Tuning an antibody Fv against an HMA domain-containing protein

The starting design is an antibody Fv that sits against a helix and a neighbouring strand of an HMA domain-containing protein from Sphingobacteriales. All structures and binding outcomes here come from computation, not experiment.

Target: MTHQPTEPNNVLVFKTSIVNEADRQKITEVLNGHTCIEQWHIDLDDCDKVLRVVTNELSAPSIIELVNQKGYLCVELL

Starting design: VH: EVQLVQSGAEVKKPGSSVKVSCKASGYTFSNSLISWVRQAPGQGLEWMGEIIPTYEAAYYAQKFQGRVTITADESTSTAYMELSSLRSEDTAVYYCARLQFNGDVDFYYWGQGTLVTVSS VL: NFMLTQPHSVSESPGKTVTISCTRSSGSIGGSYVQWYQQRPGSAPTTVIYRNDERPSGVPDRFSGSIDSSSNSASLTISGLKTEDEADYYCQSFDFRIESKVFGGGTKLTVL

Here is the predicted structure of the unmutated complex.
Amino acid sequence: MTHQPTEPNNVLVFKTSIVNEADRQKITEVLNGHTCIEQWHIDLDDCDKVLRVVTNELSAPSIIELVNQKGYLCVELL
Amino acid sequence: EVQLVQSGAEVKKPGSSVKVSCKASGYTFSNSLISWVRQAPGQGLEWMGEIIPTYEAAYYAQKFQGRVTITADESTSTAYMELSSLRSEDTAVYYCARLQFNGDVDFYYWGQGTLVTVSS
Amino acid sequence: NFMLTQPHSVSESPGKTVTISCTRSSGSIGGSYVQWYQQRPGSAPTTVIYRNDERPSGVPDRFSGSIDSSSNSASLTISGLKTEDEADYYCQSFDFRIESKVFGGGTKLTVL
């Protein structure tokens, strides 16, 4: 069988509307507060404002909910 | 003024499908999420799923996985919910609701609801 | 997955204060934000509280929300009751285990 993914199975990647440091701080509260999120990073220099989340327990809908609840668009990138 | 206008009431037979539309008037779907929620007669609210229309990224409640399909057409600012293999317990008012993203949560604005009656 | 339990009905006189409870059956109430919706007869729901205790623009400040970890519940409090407050009220949270929005069973508020 061909091995297709180049990323770990527990990494989720999203396009977001998180555009500046103040926005990142709002997201920090909710993402750092969730015990099932191991790590996360957002690239504010990227045009898509890419959010990467390391989690074994959650899938995209959960991350989307957390980000949406702080007022930001979040859509999974595959 | 922003409004969500849903398609009219429908009567369906068991085993058939229904497709309910939800048209946004006075704005586009950009930076928004459309959620679908139903309410059986005399009962509470039940979340079915949601879509981010610009990307057609849809997510479904586990209970409805495999029976519900949520889509959107950006050119007409219309979202759709299709429920298949209808049963009598699917008789309900079906609501669409919009969440707008603007750096703070802008509350759900709801359509007027669409009654779907499933009867033999 | 958890359930949200609300009293079936509550009633109170105009000008008084009512509190509607929303008890989470498993996991912590503080583990996810709670929203509250008002549904008047024959109408679609509207949001009166989001993120536990925040009010949308246009919702009177006599509506307030809170959570209580000791009873594992959320509360909607309406002070200075008006006849227009007569409606069904639903709490809503998110269940990360089933990745779905969960509503309480609803509470019918009667203003006598």
């Amino acid at each position: 069988m061909t091995h297709q993914p180049t990323e770990p199975n527990n990494v989720l990647v999203f396009k977001t509307s998180i555009v500046n440091e103040a926005d990142r701080q709002k997201i920090t509260e909710v993402l750092n507060g969730h015990t099932c999120i191991e790590q996360w990073h957002i690239d504010l220099d990227d045009c898509d404002k890419v959010l990467r989340v390391v989690t074994n327990e959650l899938s995209a809908p959960s991350i989307i909910e957390l980000v949406n609840q702080k007022g930001y668009l979040c859509v999974e990138l595959l | 003024e922003v409004q969500l206008v849903q398609s009219g009431a429908e009567v369906k037979k068991p085993g058939s499908s229904v497709k309910v539309s939800c048209k946004a008037s006075g704005y586009t779907f950009s930076n928004s999420l459309i959620s679908w929620v139903r309410q059986a007669p005399g009962q509470g609210l039940e979340w079915m799923g949601e879509i981010i229309p610009t990307y057609e990224a849809a997510y479904y409640a586990q209970k409805f996985q495999g029976r519900v399909t949520i889509t959107a057409d950006e050119s007409t600012s219309t979202a759709y919910m299709e429920l298949s293999s209808l049963r009598s317990e699917d008789t309900a008012v079906y609501y669409c609701a919009r969440l707008q993203f603007n750096g703070d949560v802008d509350f759900y604005y709801w359509g007027q609801g669409t009654l779907v009656t499933v009867s033999s | 997955n958890f359930m949200l339990t609300q009293p079936h009905s509550v009633s109170e006189s105009p000008g008084k204060t009512v509190t509607i409870s929303c008890t989470r059956s498993s996991g912590s109430i503080g583990g996810s934000y709670v929203q509250w919706y008002q549904q008047r007869p024959g109408s679609a729901p509207t949001t009166v509280i989001y993120r536990n205790d925040e009010r949308p623009s246009g919702v009177p400040d006599r509506f307030s929300g809170s959570i209580d970890s000791s009873s594992n519940s959320a509360s909607l409090t309406i002070s200075g009751l008006k006849t227009e407050d007569e409606a069904d009220y639903y709490c809503q949270s998110f269940d990360f285990r089933i990745e779905s929005k969960v509503f309480g069973g609803g509470t019918k508020l009667t203003v006598l």

Numbering is sequential along each chain. Binder residues are marked VH or VL, and unmarked residues belong to the target. VL F94, VL F96 and VL E99 gather around the start of the helix near S62, while VL Y33 meets Q69 and K70 at its far end. VH F101 and VH G103 engage the following loop around G71, and VH Y55 lies against K15 and V75.

The first candidate, VH T54I, underperforms the starting design in silico. The threonine has no lasting target contact, and the isoleucine only grazes L73. Nearby, VH Y55 gains C74 while VH I52 loses V75, a trade that does not clearly explain the decline.

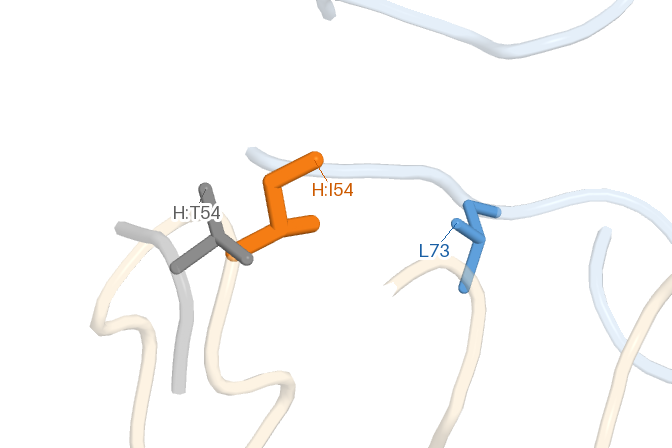
VH T54I beside L73, with the old side chain gray, the new one orange and target residues blue. Throughout, dashed lines are the polar contacts of just the one model drawn; a bond that most other predictions lack is treated as absent in the text.

With VH G103Y + VL F94H + VL K101H, predicted binding is far weaker. The glycine backbone originally hydrogen-bonds to K26 and G71, the phenylalanine rests on S62 and E65, and the lysine brushes E65. The candidate cannot be placed reliably on the target. Crowding at the glycine site is plausible, but the substitutions cannot be judged separately.

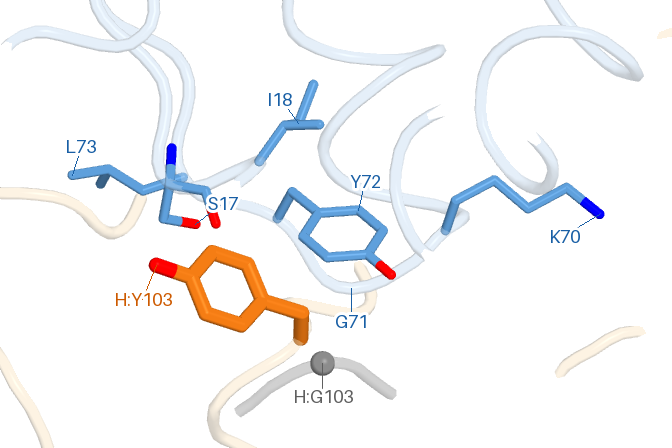
VH G103Y laid onto the earlier pose, near S17, I18 and K70 through L73.

VH F101N + VH V105Q is predicted to destabilize the complex severely. The phenylalanine covers N68, G71, Y72 and L73, and the valine leans on K70. No dependable pose emerges with polar amides in their place, suggesting that at least one site needs nonpolar packing.

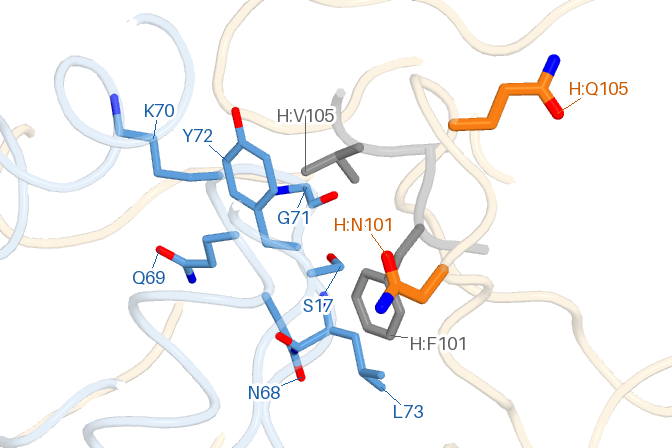
VH F101N + VH V105Q with S17 and N68 through L73.

The next candidate, VH Y55R + VH D104G, is predicted to weaken binding. Arginine keeps the tyrosine's contact with V75 but loses K15, whose positive charge may repel it. Glycine skims K70 and G71 as the aspartate does, yet neighbouring VH G103 loses its hydrogen bonds, perhaps because the loop becomes more flexible.

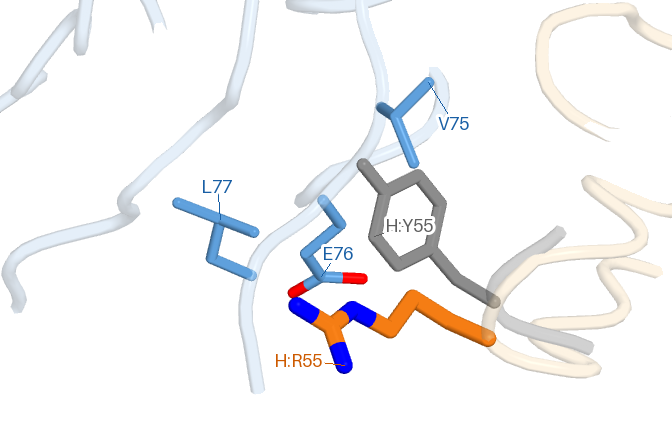
VH Y55R near V75, E76 and L77, with the old binder laid onto the new pose.

VH G103W underperforms by a wide margin in silico. Where glycine brings its backbone up to K26 and G71, tryptophan leaves the complex without a convincing pose. Since this substitution stands alone, it suggests that the close approach leaves no room for a large ring.

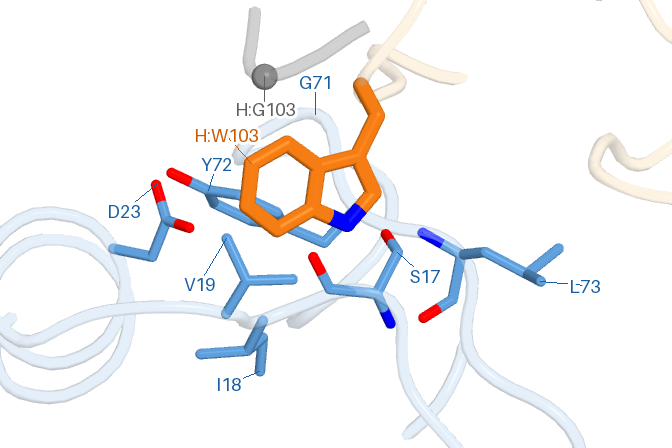
VH G103W laid onto the earlier pose, near S17 through V19, D23 and G71 through L73.

For VL Y33F + VL E99D + VL K101L, predicted binding is much weaker. The substitutions remove the hydroxyl available to bond with K70, shorten the acid that bonds to S59 and S62, and take a positive charge from beside E65. The resulting pose is too uncertain to show which change matters.

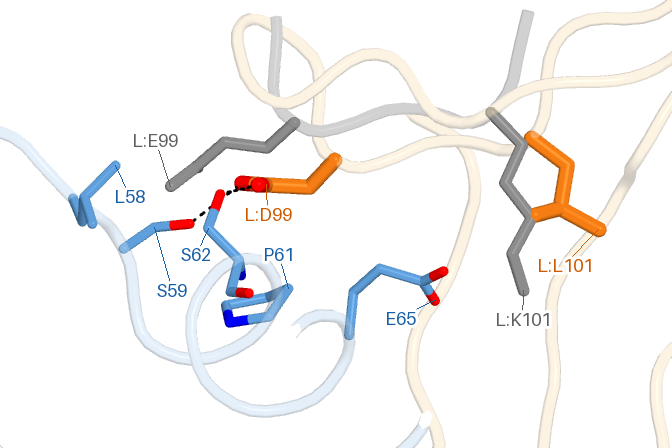
VL E99D + VL K101L with L58, S59, P61, S62 and E65.

VL S32Y is predicted to strengthen binding and replaces the starting design as the best design so far. Serine scarcely reaches Q69, whereas tyrosine lies across E65, L66 and Q69 and hydrogen-bonds to the S62 backbone. The ring probably covers helix surface that serine leaves open. Contacts also shift elsewhere, with VH Y55 gaining a bond to the S17 backbone and VL Y33 losing its bond to K70.

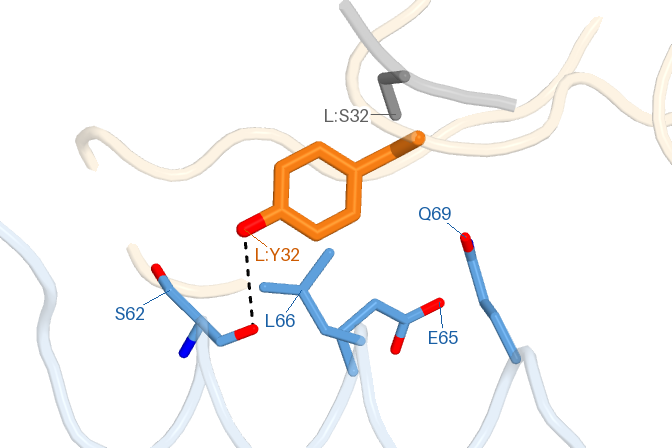
VL S32Y with S62, E65, L66 and Q69.

Built on that design, VH Y55V + VH Y59R + VL E99H is predicted to destabilize the complex greatly. The substitutions replace a ring spanning K15 and L73 through V75, another resting on I64, and an acid beside S59 and P61. Lost aromatic packing may contribute, though no trustworthy pose is available to confirm it.

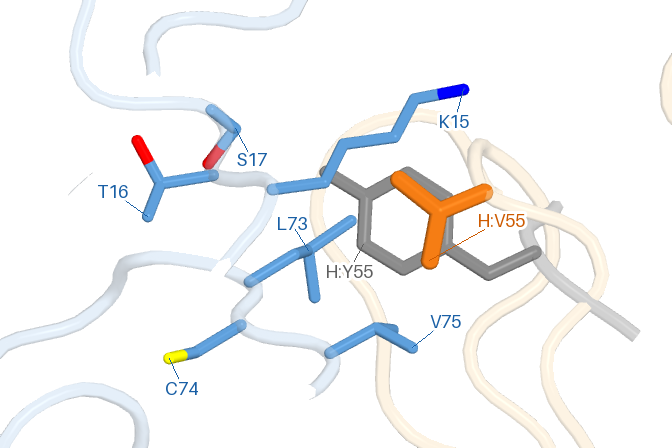
VH Y55V with K15 through S17 and L73 through V75.

VH G103T gives weaker predicted binding. The glycine's backbone bond to K26 disappears, and threonine makes no persistent contact in return. The penalty is milder than with tryptophan, consistent with a site that favors glycine's small size or backbone freedom.

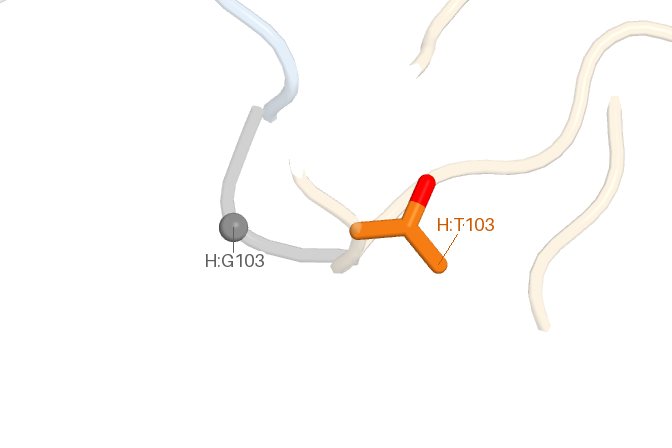
VH G103T, with the old binder laid onto the new pose.

VH F101L + VL Y32F outperforms the best design so far in silico, and both substitutions are kept. Leucine covers the same N68, G71, Y72 and L73 patch as phenylalanine, so an aromatic ring appears unnecessary there. VL F32 gives up the bond to S62 but packs against S62, E65 and L66. Meanwhile, VH L33 reaches N68, VH N102 forms a backbone bond with G71, and VL Y33 regains its bond to K70. Neither substitution can be credited alone.

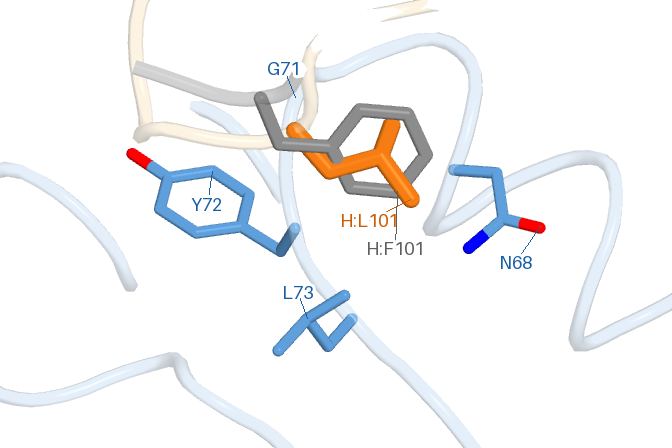
VH F101L with N68, G71, Y72 and L73.

VH L33S + VH L101H + VL F94K is predicted to weaken binding sharply. Both leucines touch N68, the second also covers G71 through L73, and the phenylalanine sits on P61, S62 and E65. Making all of them polar or charged leaves no reliable pose, probably because too much nonpolar packing is lost.

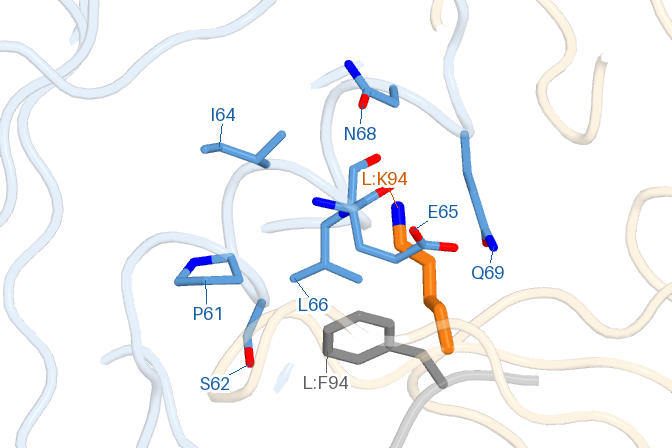
VL F94K laid onto the earlier pose, near helix residues including P61, S62 and E65.

With VH L99I + VL Y33T + VL E99D, predicted binding is about the same, and the candidate is set aside. Isoleucine loses the leucine's marginal contact with N68. Threonine gives up K70 but adds a hydrogen bond to Q69, and aspartate bonds to S62 as well as S59. A salt bridge also appears between VH D104 and K26, so gains and losses may cancel.

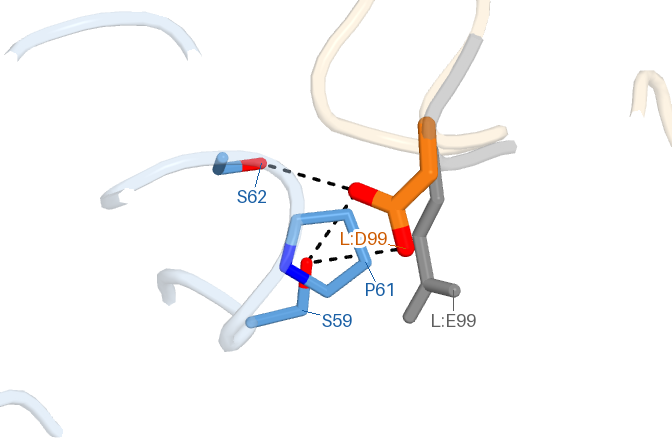
VL E99D with S59, P61 and S62.

VL Y33S performs about as well in silico as the best design so far and is not adopted. Serine retains the backbone bond and packing with Q69, exchanging the tyrosine's K70 contacts for another hydrogen bond to Q69. A small hydroxyl side chain apparently suffices here.

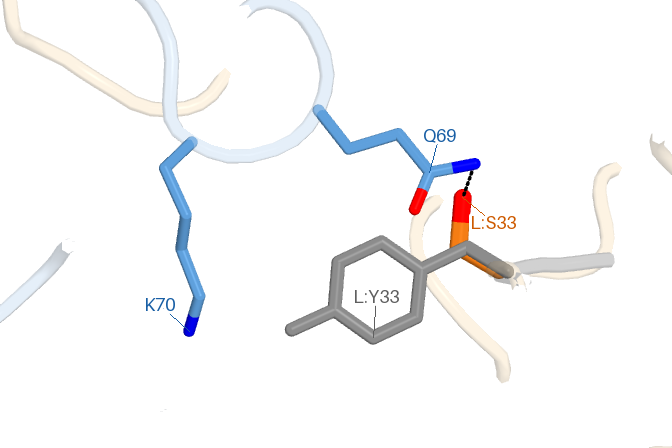
VL Y33S with Q69 and K70.

VL G31S + VL F32Y + VL E99D is predicted to stabilize the complex, and all three substitutions are carried forward. Serine loses the glycine's backbone bond to H34 and makes only glancing contacts. The restored tyrosine lies against H34, E65 and L66 and bonds to the S62 backbone. Aspartate bonds to both S59 and S62, whose hydroxyls suit a carboxylate. Elsewhere, VH D104 pairs with K26 and VH V105 meets K70. The gain belongs to the combination, since VL E99D also appears in candidates that bring no improvement.

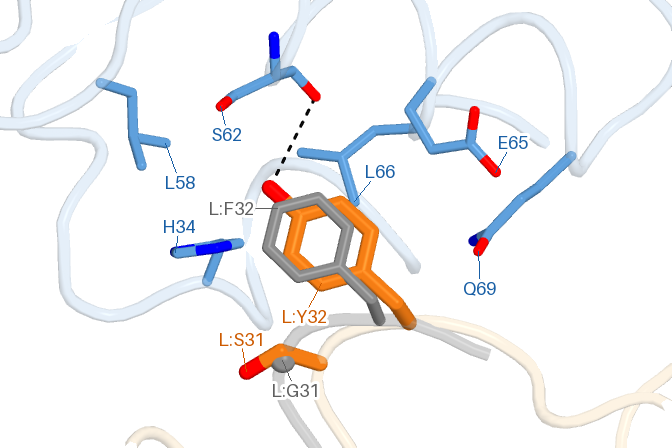
VL F32Y + VL G31S with H34, L58, S62, E65, L66 and Q69.

VH Y59L + VL D99S leaves predicted binding essentially unchanged and is not kept. Leucine covers P61 and I64 just as tyrosine does. Serine retains the S59 bond and P61 packing but drops the bond to S62, which seems dispensable in this setting.

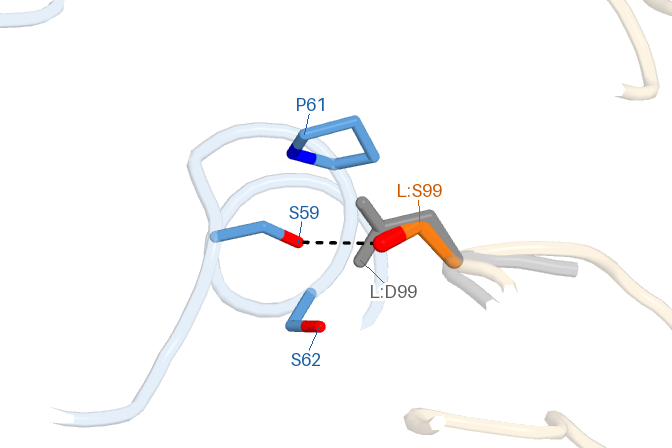
VL D99S with S59, P61 and S62.

VL F94N makes predicted binding far weaker. Phenylalanine presses against S62 and E65, whereas asparagine holds no steady contact, and the Fv adopts a different pose. The ring probably helps set the binder's orientation, and its loss may also contribute to the earlier results with histidine and lysine.

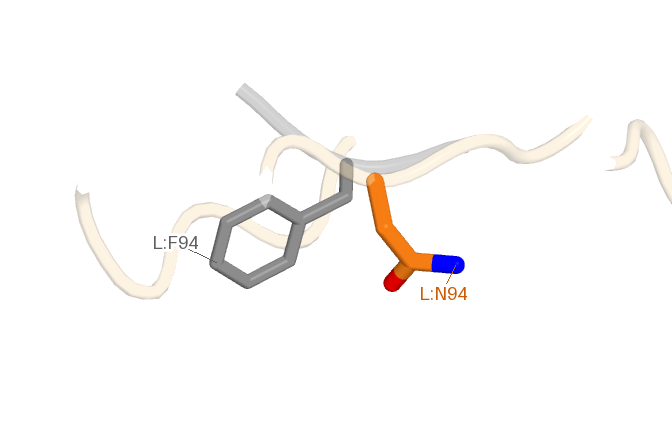
VL F94N, with the old binder laid onto the new pose.

The best design overall carries VH F101L + VL G31S + VL S32Y + VL E99D. It far outperforms the starting design in silico, and its interface is modelled with confidence.

Final design: VH: EVQLVQSGAEVKKPGSSVKVSCKASGYTFSNSLISWVRQAPGQGLEWMGEIIPTYEAAYYAQKFQGRVTITADESTSTAYMELSSLRSEDTAVYYCARLQLNGDVDFYYWGQGTLVTVSS VL: NFMLTQPHSVSESPGKTVTISCTRSSGSIGSYYVQWYQQRPGSAPTTVIYRNDERPSGVPDRFSGSIDSSSNSASLTISGLKTEDEADYYCQSFDFRIDSKVFGGGTKLTVL

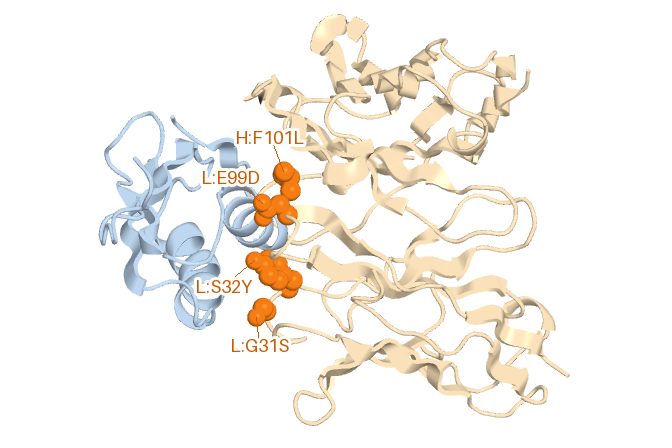
The final complex, with the target pale blue, the binder pale orange and side chains that differ from the start as orange spheres.

Against this target, the predictions favor aromatic rings on the helix: phenylalanine at VL 94 over S62 and E65, and tyrosine or phenylalanine at VL 32 over E65 and L66. At the following loop, they favor a hydrophobic residue such as leucine at VH 101 and glycine at VH 103, with VH D104 available to pair with K26. VH Y55 covers the strand around V75, and VL K101 ends in a salt bridge with E65, although neither is tested alone.

There is more latitude at VL 33, where tyrosine, serine or threonine can engage Q69, at VL 99, where an acid or serine can bond to S59, and at VH 59, where tyrosine or leucine covers P61 and I64. The predictions argue against adding a side chain at VH 103, placing a polar residue at VL 94, or exchanging several nonpolar contacts for polar ones at once.